# A minibinder series against bacterioferritin

Target, bacterioferritin: MQGDPDVLRLLNEQLTSELTAINQYFLHSKMQENWGFTELAERTRVESFDEMRHAEAITDRILLLDGLPNYQRIGSLRVGQTLREQFEADLAIEYEVMSRLKPGIIMCREKQDSTSAVLLEKIVADEEEHIDYLETQLALMGQLGEELYSAQCVSRPPS

Starting minibinder, 84 residues: GKPEAIKENADKLQAAFVEQTAYAFEHRLSAEKFFAILDELYSIHIFILAYADSGDSGGVDEFNDQFDEKFADLAKKAEEIRNQ

The predicted pose of the binder on its target:
């Protein structure tokens, strides 16, 4: 079916953010694992995988609307060199996504594209959980100091 | 010099992330295979970081030669993973 050009543009803009997030969160997960923060790294890896699922769903929607998914527009990866920098960089992607999707959902419904709106609402819900997680980690760092926060993230050796 | 070599090779690696990601979605590659390819890209990222963290302002030609070898090998490894 022929999609609205503005809806297709929104979906492709979101696809760019999803592809950027997959790679950035994956790199952050690998660095966290290398630093010995195994549980943290697994959570970050799950977030990268969740972004992959979002990108697949958006791709399928674009194709259903007779659009062309644009995979060539991945943003610059912001690779943090500390846990705090990584959380801040990831949170920045999430805030950008929210600033786009919230008004974008309204536009989808104004264009009578309820199915795109429902898809983006599900993505917003997932991103709100990720934002809450990241904000909580940064708040804990602020309260504990980065050294004590990092000590809480170190995996215990098997006994 | 060292800063320019690091930037040039990091830019090539960024482009490879884009290319492999585009391929994965265009061809419906499984998540397992896609993340295996990202693991290979990560190994080159670590190589660049190790050079950047070294205190030696020299060794640019060796860095570039080793990067070029790893980067060429990446294409082969990615193809092998895709065909598994």
């Amino acid at each position: 079916m022929q999609g609205d050009p503005d809806v297709l543009r929104l979906l492709n803009e979101q696809l760019t953010s999803e592809l950027t997030a997959i790679n950035q969160y994956f790199l952050h997960s690998k660095m966290q694992e290398n630093w010995g923060f195994t549980e943290l790294a697994e959570r970050t890896r799950v977030e990268s995988f969740d972004e992959m699922r979002h990108a697949e769903a958006i791709t399928d929607r674009i194709l259903l609307l007779d659009g062309l998914p644009n995979y060539q527009r991945i943003g610059s990866l912001r690779v943090g060199q500390t846990l705090r920098e990584q959380f801040e960089a990831d949170l920045a992607i999430e805030y950008e996504v929210m600033s786009r999707l919230k008004p974008g959902i309204i536009m989808c419904r104004e264009k009578q594209d309820s199915t795109s709106a429902v898809l983006l609402e599900k993505i917003v819900a997932d991103e709100e959980e990720h934002i809450d997680y990241l904000e909580t980690q940064l708040a804990l760092m602020g309260q504990l100091g980065e050294e004590l926060y990092s000590a809480q993230c170190v995996s215990r050796p098997p006994s | 010099g060292k800063p320019e070599a690091i930037k040039e090779n990091a830019d090539k690696l960024q482009a490879a992330f884009v290319e492999q990601t585009a391929y994965a979605f265009e061809h419906r590659l499984s998540a397992e295979k896609f993340f295996a390819i990202l693991d290979e890209l990560y190994s080159i990222h670590i190589f660049i970081l190790a050079y950047a963290d070294s205190g030696d302002s020299g060794g640019v030609d060796e860095f570039n030669d080793q990067f070029d070898e790893k980067f060429a090998d990446l294409a082969k490894k990615a193809e092998e993973i895709r065909n598994q």

The site is a largely helical surface of the target. L19, I22, F26, L27, M31, F49 and M52 form a hydrophobic patch, accompanied by polar N23, charged K30, E56 and D60, and a loop carrying Y71 and I74. The binder meets it with helix 1, helix 2 and the loop between them. All structures and binding changes described here are computed, with no measurement to confirm them.

Each trial is compared with the parent sequence, the best design up to that point.

## Trial 1: D53->N and D65->R

Binder residues D53 in helix 2 and D65 in helix 3 become asparagine and arginine. Neither aspartate has a lasting contact with the target. The modelled interaction gets stronger, and both edits enter the parent sequence.

The new residues make no consistent contact either. A less negative binder may suit the target, but the contacts do not explain the gain, and neither edit can be credited alone.

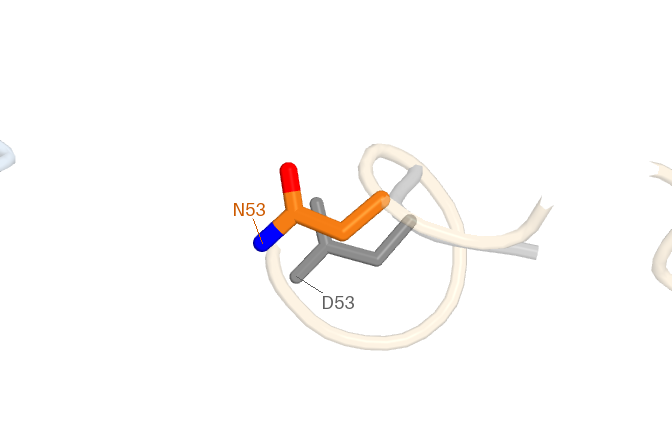
D53->N, with the old side chain gray and the new one orange; target residues, blue in close-ups, are too distant to appear here. The close-ups each come from a single predicted structure, whose polar contacts are dashed; only those that persist from model to model count as bonds in the text.

## Trial 2: L38->W and Y42->W

Tryptophan replaces two residues of binder helix 2. L38 rests on target F26, while Y42 lies against target L27 and K30 and hydrogen-bonds to the K30 backbone. The modelled interface deteriorates sharply, so the pair is dropped.

The binder can no longer be placed reliably. Two indole rings probably crowd this face, though their separate effects are unknown.

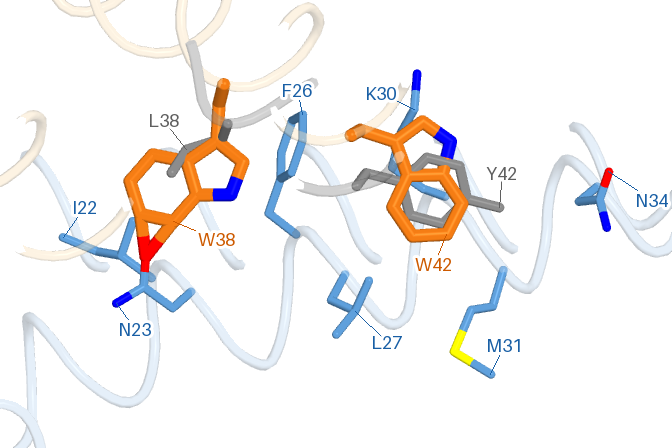
L38->W and Y42->W, with target residues including F26, L27 and K30.

## Trial 3: D39->Y

Binder D39 in helix 2, which forms a salt bridge with target K30, becomes tyrosine. Predicted affinity is essentially unchanged, and the parent sequence keeps D39.

Y39 leans on K30, and binder Y42 picks up target M31. The added packing may offset the lost charge pair.

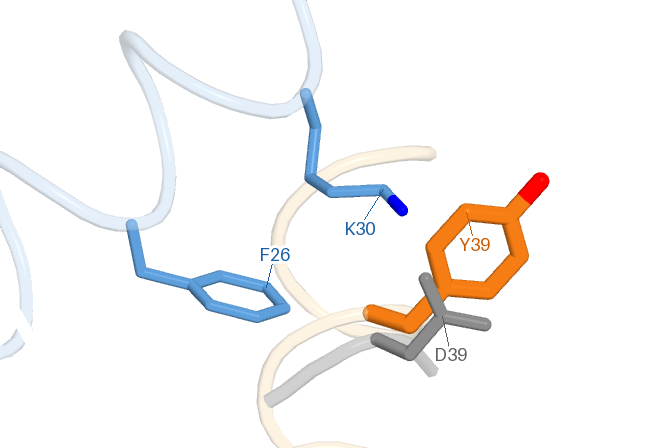
D39->Y beside target F26 and K30.

## Trial 4: A31->D

Aspartate replaces binder A31, a helix 2 residue tucked against target F49 and M52. The edit is expected to reduce affinity greatly and is not kept.

D31 retains both neighbours and forms a salt bridge with target R53, but also lies near target E56. Like-charge repulsion and the cost of stripping water from a carboxylate in hydrophobic surroundings likely outweigh the new bridge.

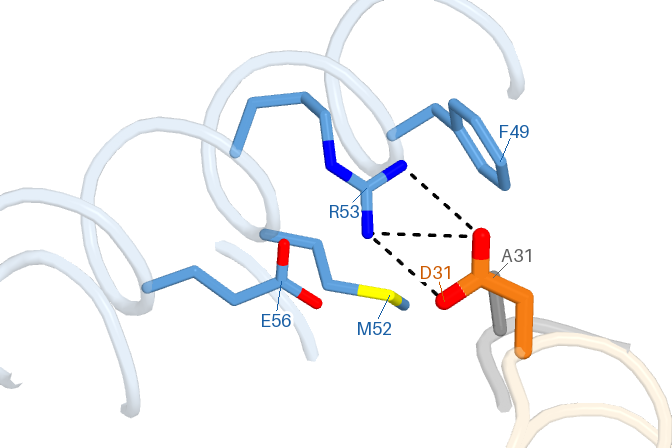
A31->D among target F49, M52, R53 and E56.

## Trial 5: D39->W

Binder D39, the salt-bridge partner of target K30, now becomes tryptophan. The modelled interaction gets much weaker, and D39 stays.

No dependable binding arrangement emerges, so the new contacts are unknown. Since tyrosine is tolerated, the larger ring is a likelier cause than the loss of charge alone.

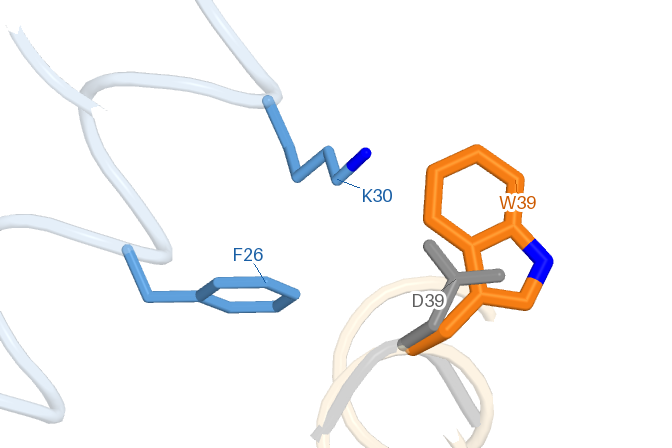
D39->W with target F26 and K30.

## Trial 6: F35->G

In binder helix 2, F35 nestles among target F26, F49 and M52. With glycine in its place, the modelled interface deteriorates severely, and the edit is discarded.

G35 only grazes F26, and binder A31 loses target M52. Removing the ring probably leaves a hollow in the hydrophobic interface, and glycine may also loosen the helix.

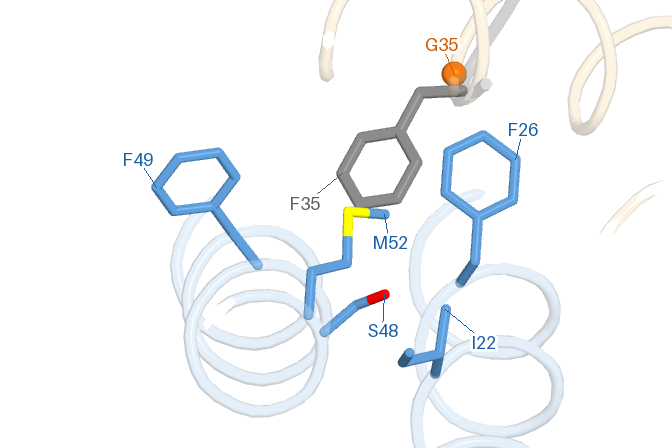
F35->G, with target residues including F26, F49 and M52.

## Trial 7: R28->M

Methionine replaces R28, a binder loop residue that pairs with target D60. The modelled interaction gets weaker, so the parent sequence retains arginine.

M28 finds no stable partner on the target. It may be that this flexible side chain gives up the salt bridge and supplies nothing in return.

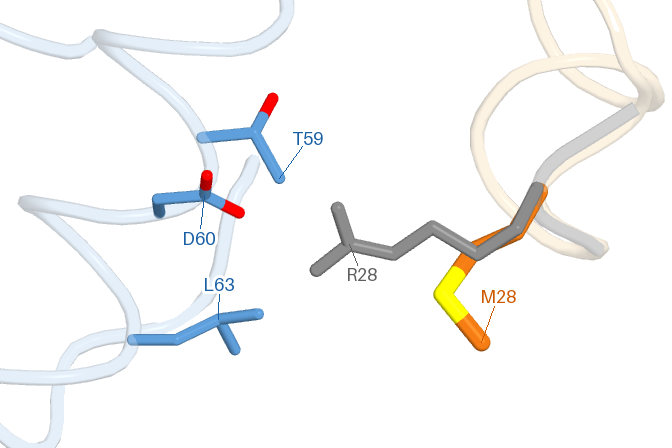
R28->M near target T59, D60 and L63.

## Trial 8: L38->I

Binder L38, which sits against target F26, becomes its isomer isoleucine. A large drop in affinity is predicted, and leucine remains.

I38 still touches F26. Elsewhere, binder F35 gains target I22 and binder Y42 gains target M31, while binder F17 loses target L27. Branching closer to the backbone may shift how helix 2 seats, although these contacts do not account for so large an effect.

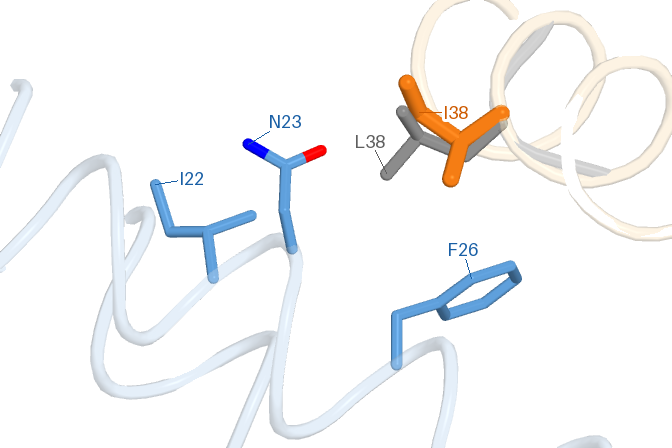
L38->I facing target I22, N23 and F26.

## Trial 9: F35->L

Leucine takes the place of binder F35 amid target F26, F49 and M52. The modelled interaction gets far weaker, and the parent sequence is unchanged.

L35 reaches the same residues, but binder A31 again loses target M52. Together with the glycine result, this suggests that the pocket needs the size and flat face of an aromatic ring as well as hydrophobicity.

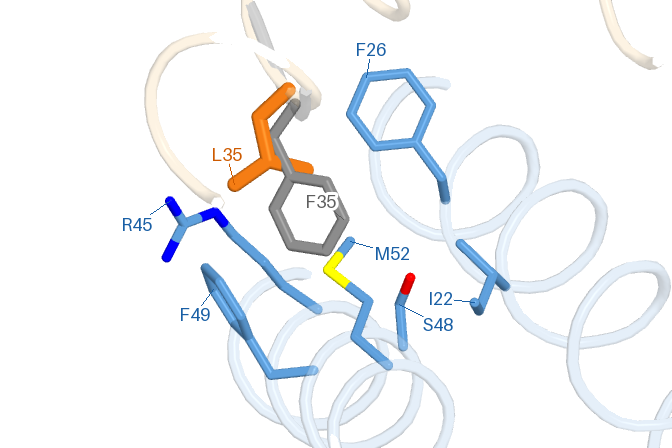
F35->L surrounded by target residues including F26, F49 and M52.

## Trial 10: Y42->A

Binder Y42 in helix 2 is cut back to alanine, removing the side chain that contacts target L27 and K30 and hydrogen-bonds to the K30 backbone. The modelled interface improves greatly, and A42 joins the parent sequence.

A42 touches target F26 and K30. Binder D39 now reaches F26 too, and binder I46 and L49 settle on target M31, although binder F17 loses target L27. The tyrosine probably props helix 2 away from the target, costing more than its own contacts provide.

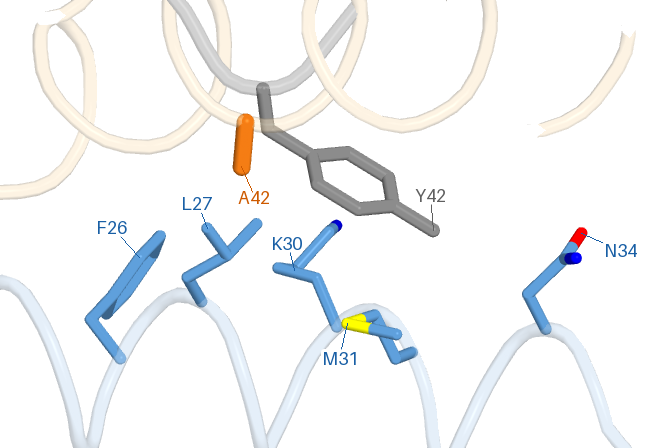
Y42->A opposite target F26, L27, K30, M31 and N34.

## Trial 11: D39->W

Tryptophan replaces binder D39 again, this time alongside A42, where the aspartate touches target F26 as well as pairing with K30. The edit is expected to reduce affinity and is left out.

W39 lies against F26 and K30 without the salt bridge. The penalty is milder than in trial 5, perhaps because A42 leaves more room, but the indole still seems a poor fit.

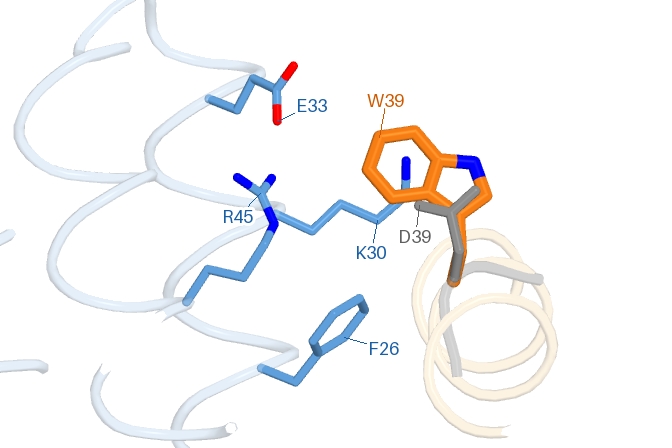
D39->W with target F26, K30, E33 and R45.

## Trial 12: R28->Y

Binder R28, still bridged to target D60, becomes tyrosine. The modelled interaction holds about level, and R28 is retained.

Y28 merely brushes target L63, so the salt bridge appears dispensable with some replacements. The contacts leave unclear why tyrosine fares better than methionine, and the two trials also use different parent sequences.

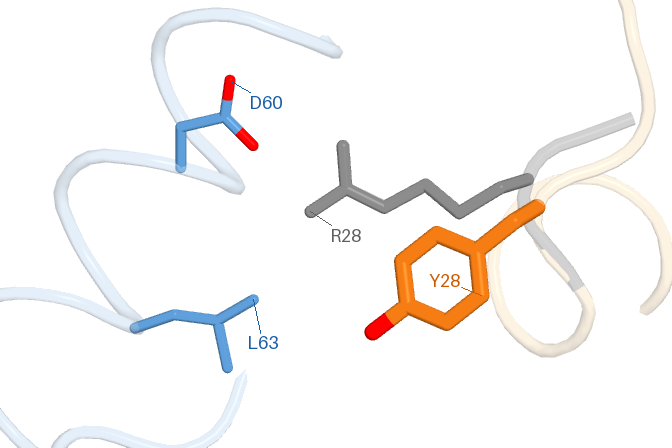
R28->Y next to target D60 and L63.

## Trial 13: T21->F and A42->Y

Binder T21 in helix 1, which touches target L19 and I74 and hydrogen-bonds to N23, becomes phenylalanine. Binder A42, against target F26 and K30, returns to tyrosine. The modelled interface deteriorates badly, and neither edit is carried forward.

The binder's position becomes too uncertain to read contacts from. Restoring tyrosine presumably undoes the gain of trial 10. Phenylalanine cannot make the threonine's hydrogen bond and may add crowding, but its share is not isolated.

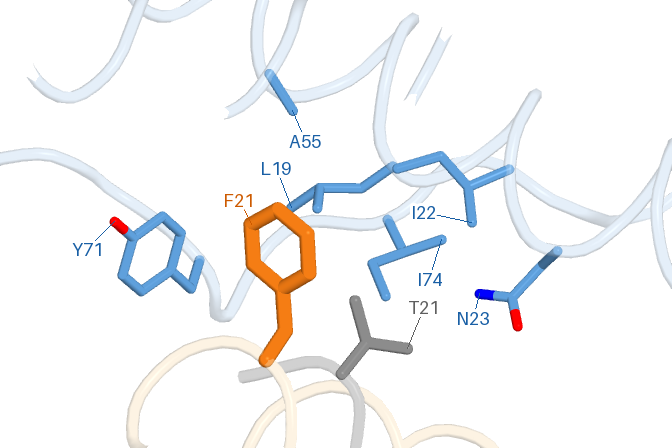
T21->F, with target residues including L19, N23 and I74.

## Trial 14: F17->R

Arginine replaces binder F17 in helix 1, which at this stage contacts target N23 and L77. This is expected to enhance affinity, and R17 becomes part of the parent sequence.

R17 keeps the same partners. Binder Q14 adds a hydrogen bond to the target I74 backbone, binder V18 gains target Q72, and binder F35 trades target M52 for R45. Arginine may suit this partly polar spot because its long stem can pack while its charged tip stays hydrated.

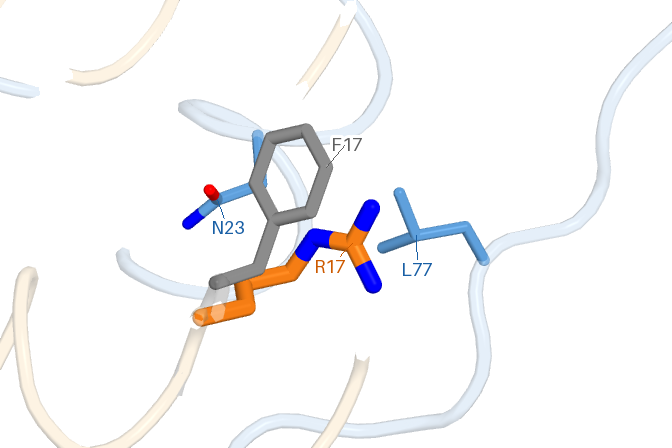
F17->R alongside target N23 and L77.

## Trial 15: N53->H

Binder N53 in helix 2, which by now hydrogen-bonds to target Q81, becomes histidine. The modelled interface is about as good as before, so N53 stays.

H53 rests against Q81, apparently exchanging the hydrogen bond for packing of similar value.

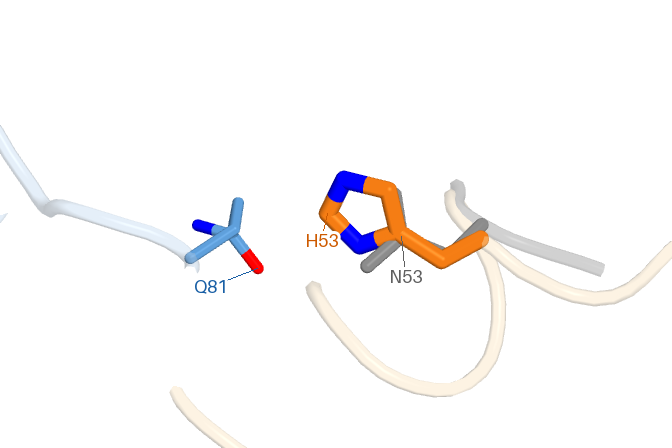
N53->H beside target Q81.

## The best design and what the target favors

The best design comes from trial 14 and carries F17->R, Y42->A, D53->N and D65->R. Its interface is modelled with confidence, and its predicted interaction is far stronger than that of the start.

Final sequence: GKPEAIKENADKLQAARVEQTAYAFEHRLSAEKFFAILDELASIHIFILAYANSGDSGGVDEFNRQFDEKFADLAKKAEEIRNQ

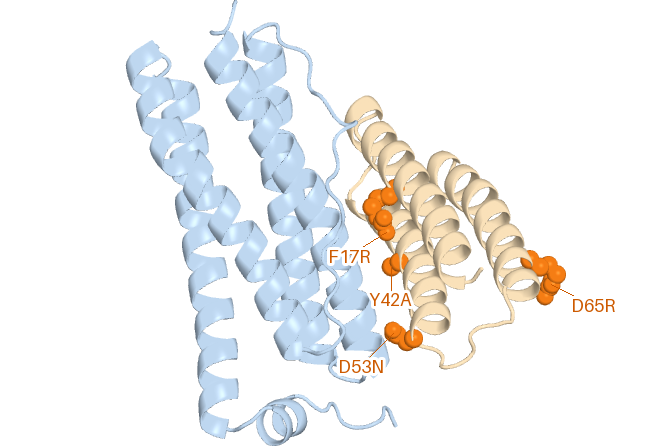
The whole final complex, with the target pale blue, the binder pale orange and side chains that differ from the start as orange spheres.

The predictions favor a binder whose helix 2 fits closely over target F26, F49 and M52, with a small, uncharged residue at binder position 31, an aromatic ring at 35 and leucine at 38. Alanine at 42 appears to let binder I46 and L49 reach target M31. Binder position 39 accepts aspartate or tyrosine beside target K30, loop position 28 accepts arginine or tyrosine, and 53 takes asparagine or histidine.

On binder helix 1, arginine is preferred to phenylalanine at 17. Binder Q14 and T21 supply hydrogen bonds, while F25 and, in helix 2, F34 add hydrophobic packing, though none of these is tested alone.

The predictions argue against aspartate at binder position 31, loss of the ring at 35, isoleucine at 38, tryptophan at 39, methionine at 28 and a bulky ring at 42.